The target was a DUF5611 domain-containing protein from Thermoplasmata. Its binding site combined a helical face, neighbouring strands and a loop, and the binder was a nanobody, numbered here sequentially along its chain.

Target: MREYKIKKGHNVDLQDLVHKYFGVKGDVEKGFKFNAGAIGIVFIQKKGSSLFIDVEPSREKCSDFSVIRKWNDFLFEATGKTAKERKKELTKI

Starting nanobody: QVQLQESGGGLVQAGGSLRVSCAASGRTDRIFTMAWFRQAPGKEREFLAAMFKFNIPKYGDSVRGRFTISRDYAKNSVDLQLDGLRPEDTAVYYCAAGLSYGFTVSEEEMDYWGQGTQVTVSS

The two are predicted to dock like this:
């Protein structure tokens, strides 16, 4: 389980984004799991200004880098933060 | 916050094979990329292979299909299989871990490093 902080003032319909990227619907406030294909099984929950995500990765090999682009694009739209900004939050200490 | 431990180095004859392993501990939930580099005496560190999040591998140009990166679920490690070894492959092999995302793997983008394991290939 990893916490992703949502950028101050960033306002998106997270349920719509999950549907756009993964083709599923669910209650993001209660949290839910879904199959994200090559990414694996994803749990996602929004609590206040944070997004909590857990990924059970597929054990199958994947050579398609578009999967990483899709994941990073989803996180950028969901949080308003680039992967570089998110990395800085992990390494501030 | 992340510790990396390499193992599996040693002495091998030319044409032989060796498997090096990297175990990660600590805040491993933050790791996006695990990578292997090597450094021969008097040379710069050279990228060999990486395992990205979601089990996506990438290889450096010098690998030429002789080296294979994989995840070992029983050992909870990221391994590099070294086949067709030559004396020129003699180097210290380093495991590295990156917390960032991108498709480019470089020494400067790695956040944590192991101590290295010596691979020596004799004639």
């Amino acid at each position: 389980m990893r916490e992703y902080k949502i950028k101050k003032g960033h306002n998106v319909d997270l349920q719509d984004l999950v549907h756009k990227y993964f083709g599923v619907k669910g209650d993001v406030e209660k949290g839910f799991k879904f199959n994200a294909g090559a990414i694996g099984i994803v749990f996602i929950q929004k609590k206040g200004s944070s997004l909590f995500i857990d990924v059970e990765p597929s054990r199958e090999k994947c050579s398609d880098f578009s999967v990483i682009r899709k994941w990073n694009d989803f996180l950028f739209e969901a949080t308003g933060k680039t992967a570089k900004e998110r990395k800085k939050e992990l390494t501030k200490i | 916050q992340v510790q990396l431990q390499e193992s599996g180095g040693g002495l091998v004859q030319a044409g032989g094979s060796l498997r090096v392993s990297c175990a990660a501990s600590g805040r491993t939930d933050r790791i996006f990329t695990m990578a292997w580099f090597r450094q021969a005496p008097g040379k710069e560190r050279e990228f060999l292979a990486a395992m990205f999040k979601f089990n996506i591998p990438k290889y450096g140009d010098s690998v030429r299909g002789r080296f294979t990166i994989s995840r070992d679920y029983a050992k909870n490690s990221v391994d590099l299989q070294l086949d067709g070894l030559r004396p020129e492959d003699t180097a210290v092999y380093y495991c590295a871990a990156g917390l960032s995302y991108g498709f480019t793997v470089s020494e400067e983008e790695m956040d944590y490093w192991g101590q290295g394991t010596q691979v020596t290939v004799s004639s």

All structures were computed, and each change in binding reflects a model's assessment of the interface, not a measurement.

## Mutant 1

The first mutant changed D to F at position 29, I to T at 56, Y to G at 101 and F to A at 103. It was predicted to bind far worse, and no reliable pose emerged. The binder's I56 and F103 had both rested against target F65 and I68, so shrinking them together may have uncovered that hydrophobic patch.

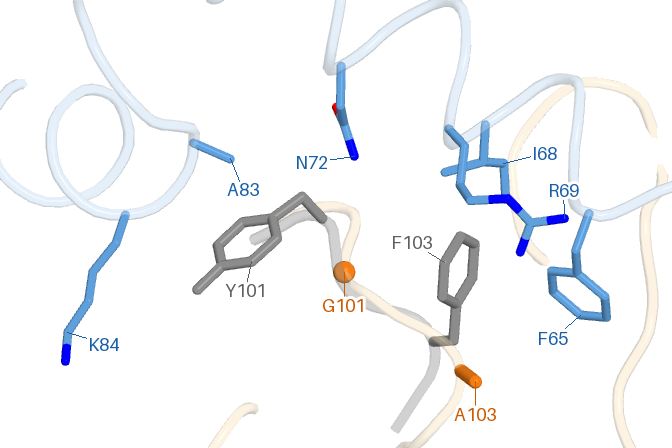
Y to G at 101 and F to A at 103, overlaid on the baseline pose near target F65, I68 and N72, with old side chains gray, new ones orange and target residues blue. Throughout, dashed lines are the polar contacts of just the one model drawn; the description keeps to bonds found in a majority of the models.

## Mutant 2

P to I at position 57 and L to Q at 99 brought a large predicted loss, with no dependable placement. L99, in CDR3, had lain against target K87 and L90, whose nonpolar carbons may suit glutamine poorly. P57 made little contact, but could have stiffened CDR2.

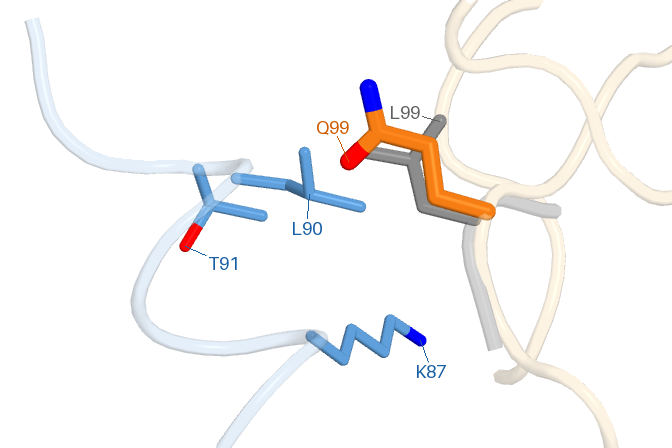
L to Q at 99, beside target K87, L90 and T91.

## Mutant 3

K to P at position 53, F to A at 54 and P to S at 57 were predicted to impair binding, and the pose became uncertain. Only F54 had made substantial contact, with target I39, V67 and W71. Alanine probably left that hydrophobic space unfilled, although moving a proline could also have distorted CDR2.

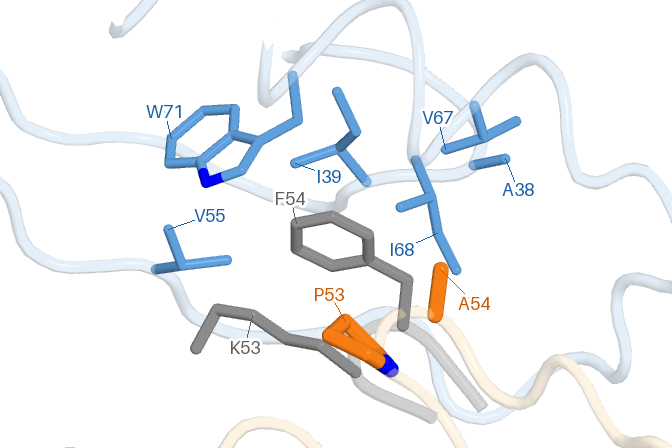
F to A at 54 and K to P at 53, overlaid on the baseline pose near target I39, V67 and W71.

## Mutant 4

R to S at position 30, I to T at 56 and Y to G at 101 were predicted to be neutral. S30 gave up a hydrogen bond to target L90 but still touched it. T56 kept target F65 and I68, and G101 bonded through its backbone to target N72. This tolerance cast suspicion on mutant 1's other substitutions, at 29 and 103.

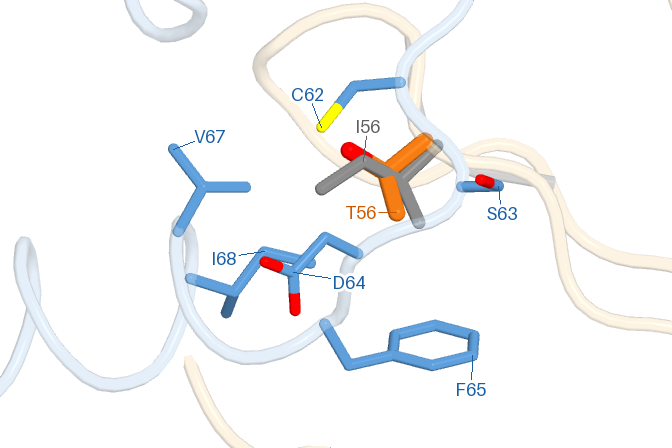
I to T at 56, near target C62, F65 and I68.

## Mutant 5

With R to V at position 30 and K to Y at 53, predicted binding was essentially unchanged. V30 lost the hydrogen bond to target L90, while Y53 made one to the backbone of target V55. Gains and losses may have cancelled, and the starting design remained the baseline.

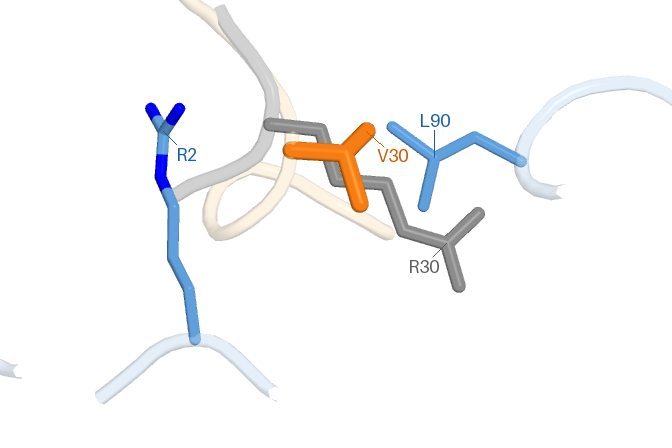
R to V at 30, near target R2 and L90.

## Mutant 6

G to D at position 102 and F to V at 103 were predicted to improve binding, and became part of the baseline. V103 still covered target F65 and I68 but released R69, while position 102 made no steady contact either way. The binder's N55 shifted its hydrogen bonding from target S58 to the R59 and E60 backbone, perhaps reflecting a better seating.

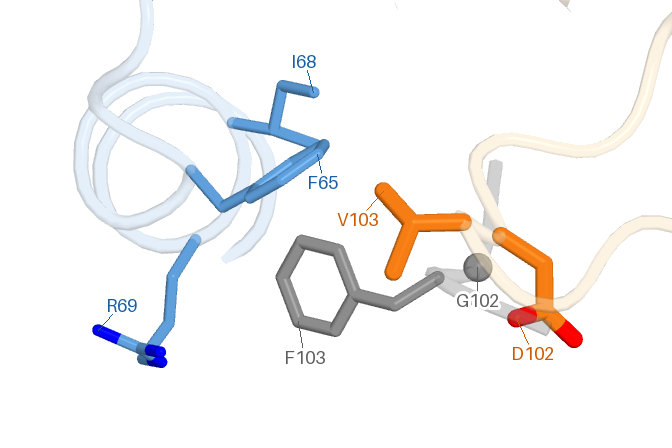
F to V at 103 and G to D at 102, near target F65, I68 and R69.

## Mutant 7

Next came F to Y at positions 52 and 54, N to H at 55 and Y to M at 101. The predicted loss was large, and no trustworthy pose remained. Both phenylalanines had met hydrophobic target surface, where hydroxyls could be costly to bury. Histidine may also have broken N55's bonds to the target loop.

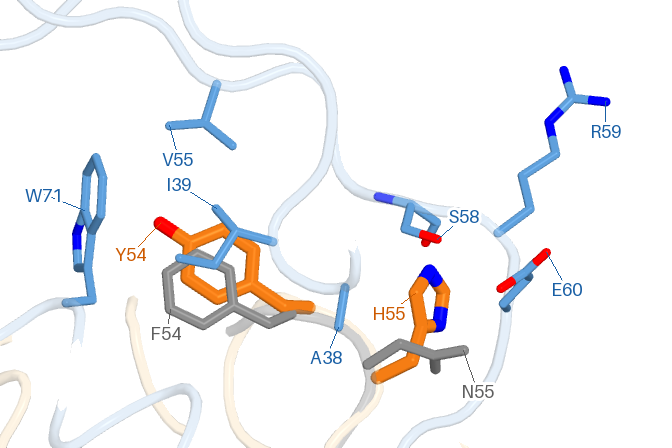
F to Y at 54 and N to H at 55, near target I39, W71 and S58 to E60.

## Mutant 8

R to S at position 30, K to A at 53, I to T at 56 and Y to N at 101 gave a predicted gain, and all were carried forward. N101 traded the tyrosine's contacts with target Y4 and W71 for a side-chain hydrogen bond to N72, while A53 withdrew from target V55. Because the substitutions at 30 and 56 had appeared in neutral mutant 4, those at 53 and 101 were likelier contributors, though the background differed.

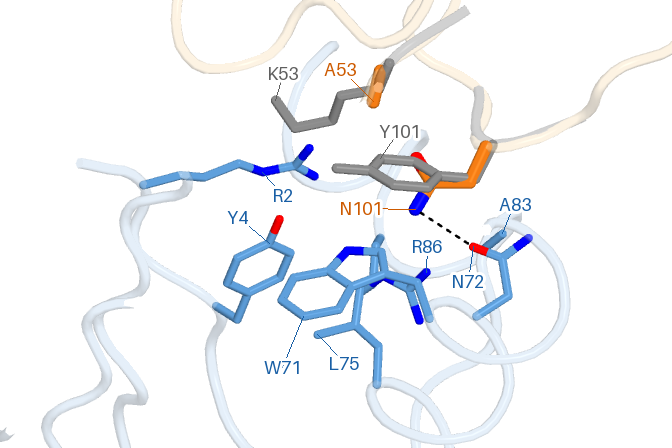
Y to N at 101 and K to A at 53, near target Y4, W71 and N72.

## Mutant 9

S to N at position 100 and D to A at 111 were predicted to be deleterious. N100 gained contact with target K87, but A111 abandoned the salt bridge to that lysine. The charge pair was probably worth more than the added packing.

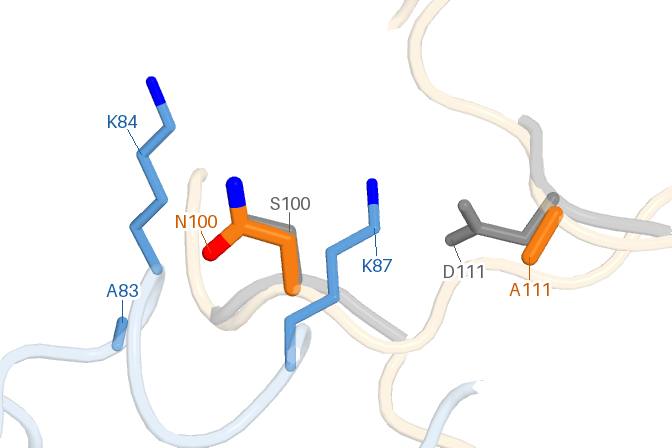
S to N at 100 and D to A at 111, near target K87.

## Mutant 10

This mutant changed S to R at position 30, N to G at 55, P to T at 57 and N to K at 101. Predicted binding fell sharply, leaving no credible pose. The binder's N55 had bonded to the target backbone from S58 to E60, and N101 to target N72. Removing both amides plausibly loosened two polar anchors.

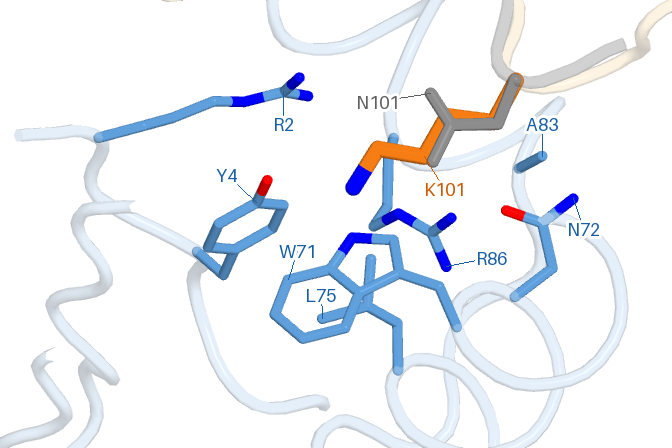
N to K at 101, overlaid on the baseline pose near target W71, N72 and R86.

## Mutant 11

F to G at position 52, A to S at 53 and Y to H at 59 were predicted to impair binding severely, and the binder could not be placed reliably. Positions 53 and 59 had only grazed the target, making the loss of F52's ring from target F65 and I68 the likeliest cause.

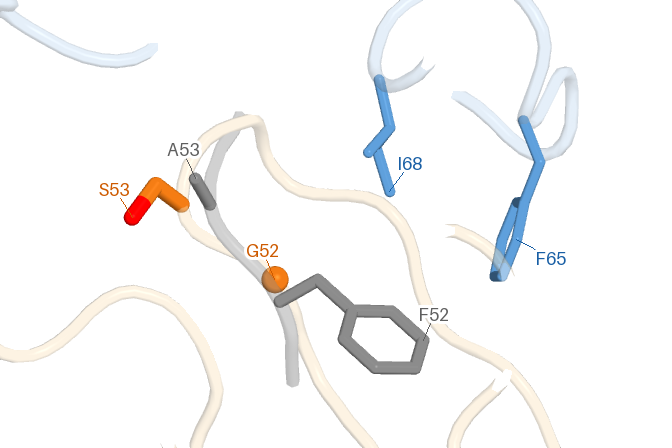
F to G at 52 and A to S at 53, near target F65 and I68.

## Mutant 12

F to N at position 32, N to G at 101 and D to A at 111 were predicted to be strongly deleterious, with an uncertain pose. They removed a ring from target I68, an amide from N72 and a counter-charge from K87, losses that may have compounded.

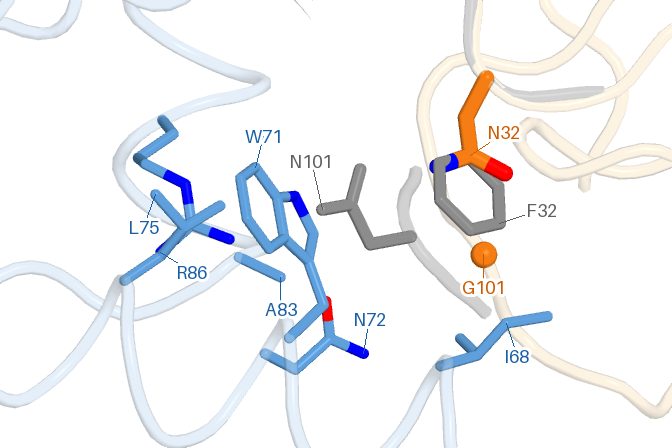
N to G at 101 and F to N at 32, overlaid on the baseline pose near target I68, W71 and N72.

## Mutant 13

With F to Y at position 32, V to T at 105 and M to K at 110, the nanobody was predicted to bind better, and this became the baseline. In CDR1, Y32 exchanged packing on target I68 for a hydrogen bond to Y4. That bond offered the simplest explanation, although the other substitutions, which made no steady contact, could have acted indirectly.

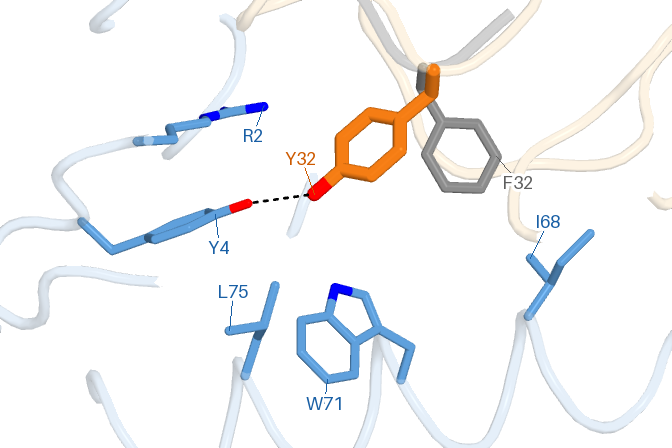
F to Y at 32, near target Y4, I68 and W71.

## Mutant 14

D to F at position 29, Y to F at 32 and L to F at 99 produced a large predicted loss. F29 only brushed target R2, F32 could not bond to Y4, and F99 met T91 instead of K87. The result fitted a role for the hydroxyl at 32 without isolating it.

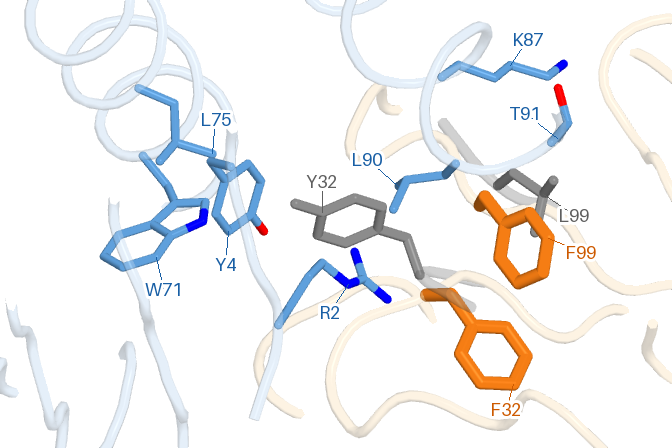
Y to F at 32 and L to F at 99, near target Y4, K87 and T91.

## Mutant 15

S to V at position 30, T to I at 56, K to I at 58 and L to T at 99 were predicted to bind much worse together. V30 kept target L90 and I56 added I68, but I58 and T99 scarcely reached F65 and K87, respectively. Those shorter, branched side chains probably lacked the necessary reach.

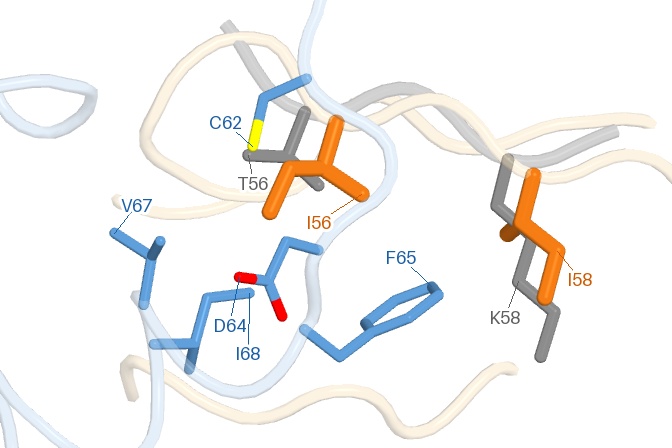
T to I at 56 and K to I at 58, near target C62, F65 and I68.

## Mutant 16

A large predicted loss followed F to I at position 54 and N to S at 101, with no convincing pose. F54 had spanned target I39, V55, V67, I68 and W71, perhaps too broad a surface for isoleucine. Serine may also have missed N101's bonds to target I68 and N72.

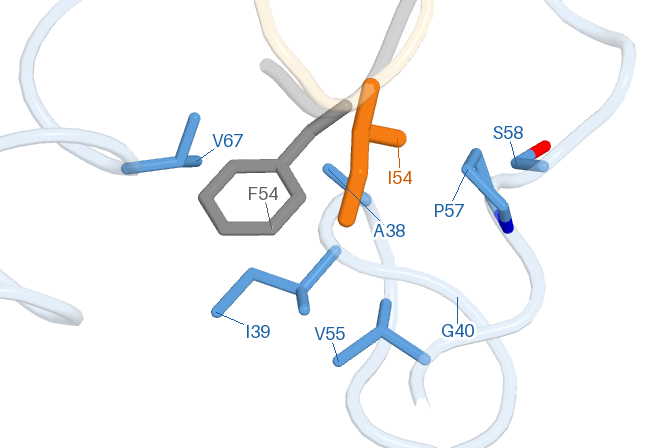
F to I at 54, overlaid on the baseline pose near target I39, V55 and V67.

## Mutant 17

S to P at position 100 and N to G at 101 were predicted to impair binding greatly, leaving the placement unresolved. S100 had hardly touched target K87, but proline could have bent CDR3 just as N101's side-chain bonds disappeared. Glycine had been tolerated in mutant 4, so its effect may have depended on context.

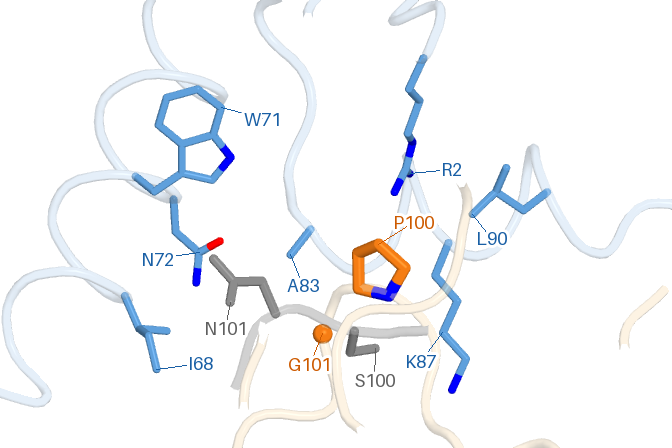
N to G at 101 and S to P at 100, overlaid on the baseline pose near target I68, N72 and K87.

## The design and its target

The best design was mutant 13, which also carried the substitutions of mutants 6 and 8. It was predicted to bind far better than the start, with moderate confidence in the modelled interface.

Final nanobody: QVQLQESGGGLVQAGGSLRVSCAASGRTDSIYTMAWFRQAPGKEREFLAAMFAFNTPKYGDSVRGRFTISRDYAKNSVDLQLDGLRPEDTAVYYCAAGLSNDVTTSEEEKDYWGQGTQVTVSS

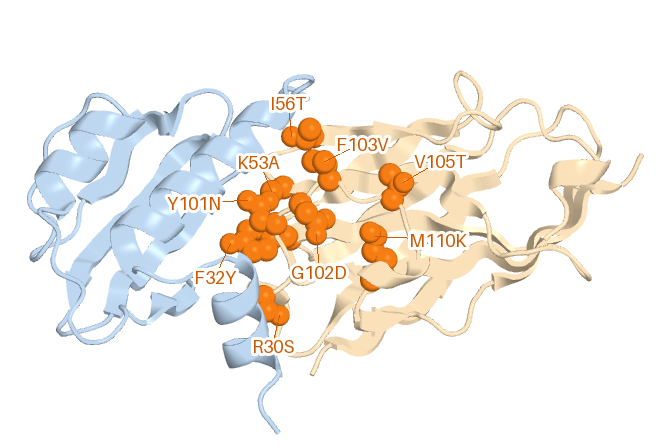
The final complex, with the target pale blue, the binder pale orange and side chains that differ from the start as orange spheres.

Because substitutions always came in groups, individual preferences remained inferences. The predictions favored a hydrophobic centre: binder F54 against target I39, V55, V67, I68 and W71, and binder F52, T56, K58 and V103 around target F65. Surrounding it, they favored polar partners: binder N55 for the S58 to C62 backbone, N101 for N72, Y32 for Y4, and D111 for K87, alongside L99. Small side chains sufficed at binder positions 30 and 53.

The predictions disfavored combinations that replaced the phenylalanines at 52 or 54, the amide at 55 or the leucine at 99, removed the charge at 111, or added or removed prolines in the binding loops.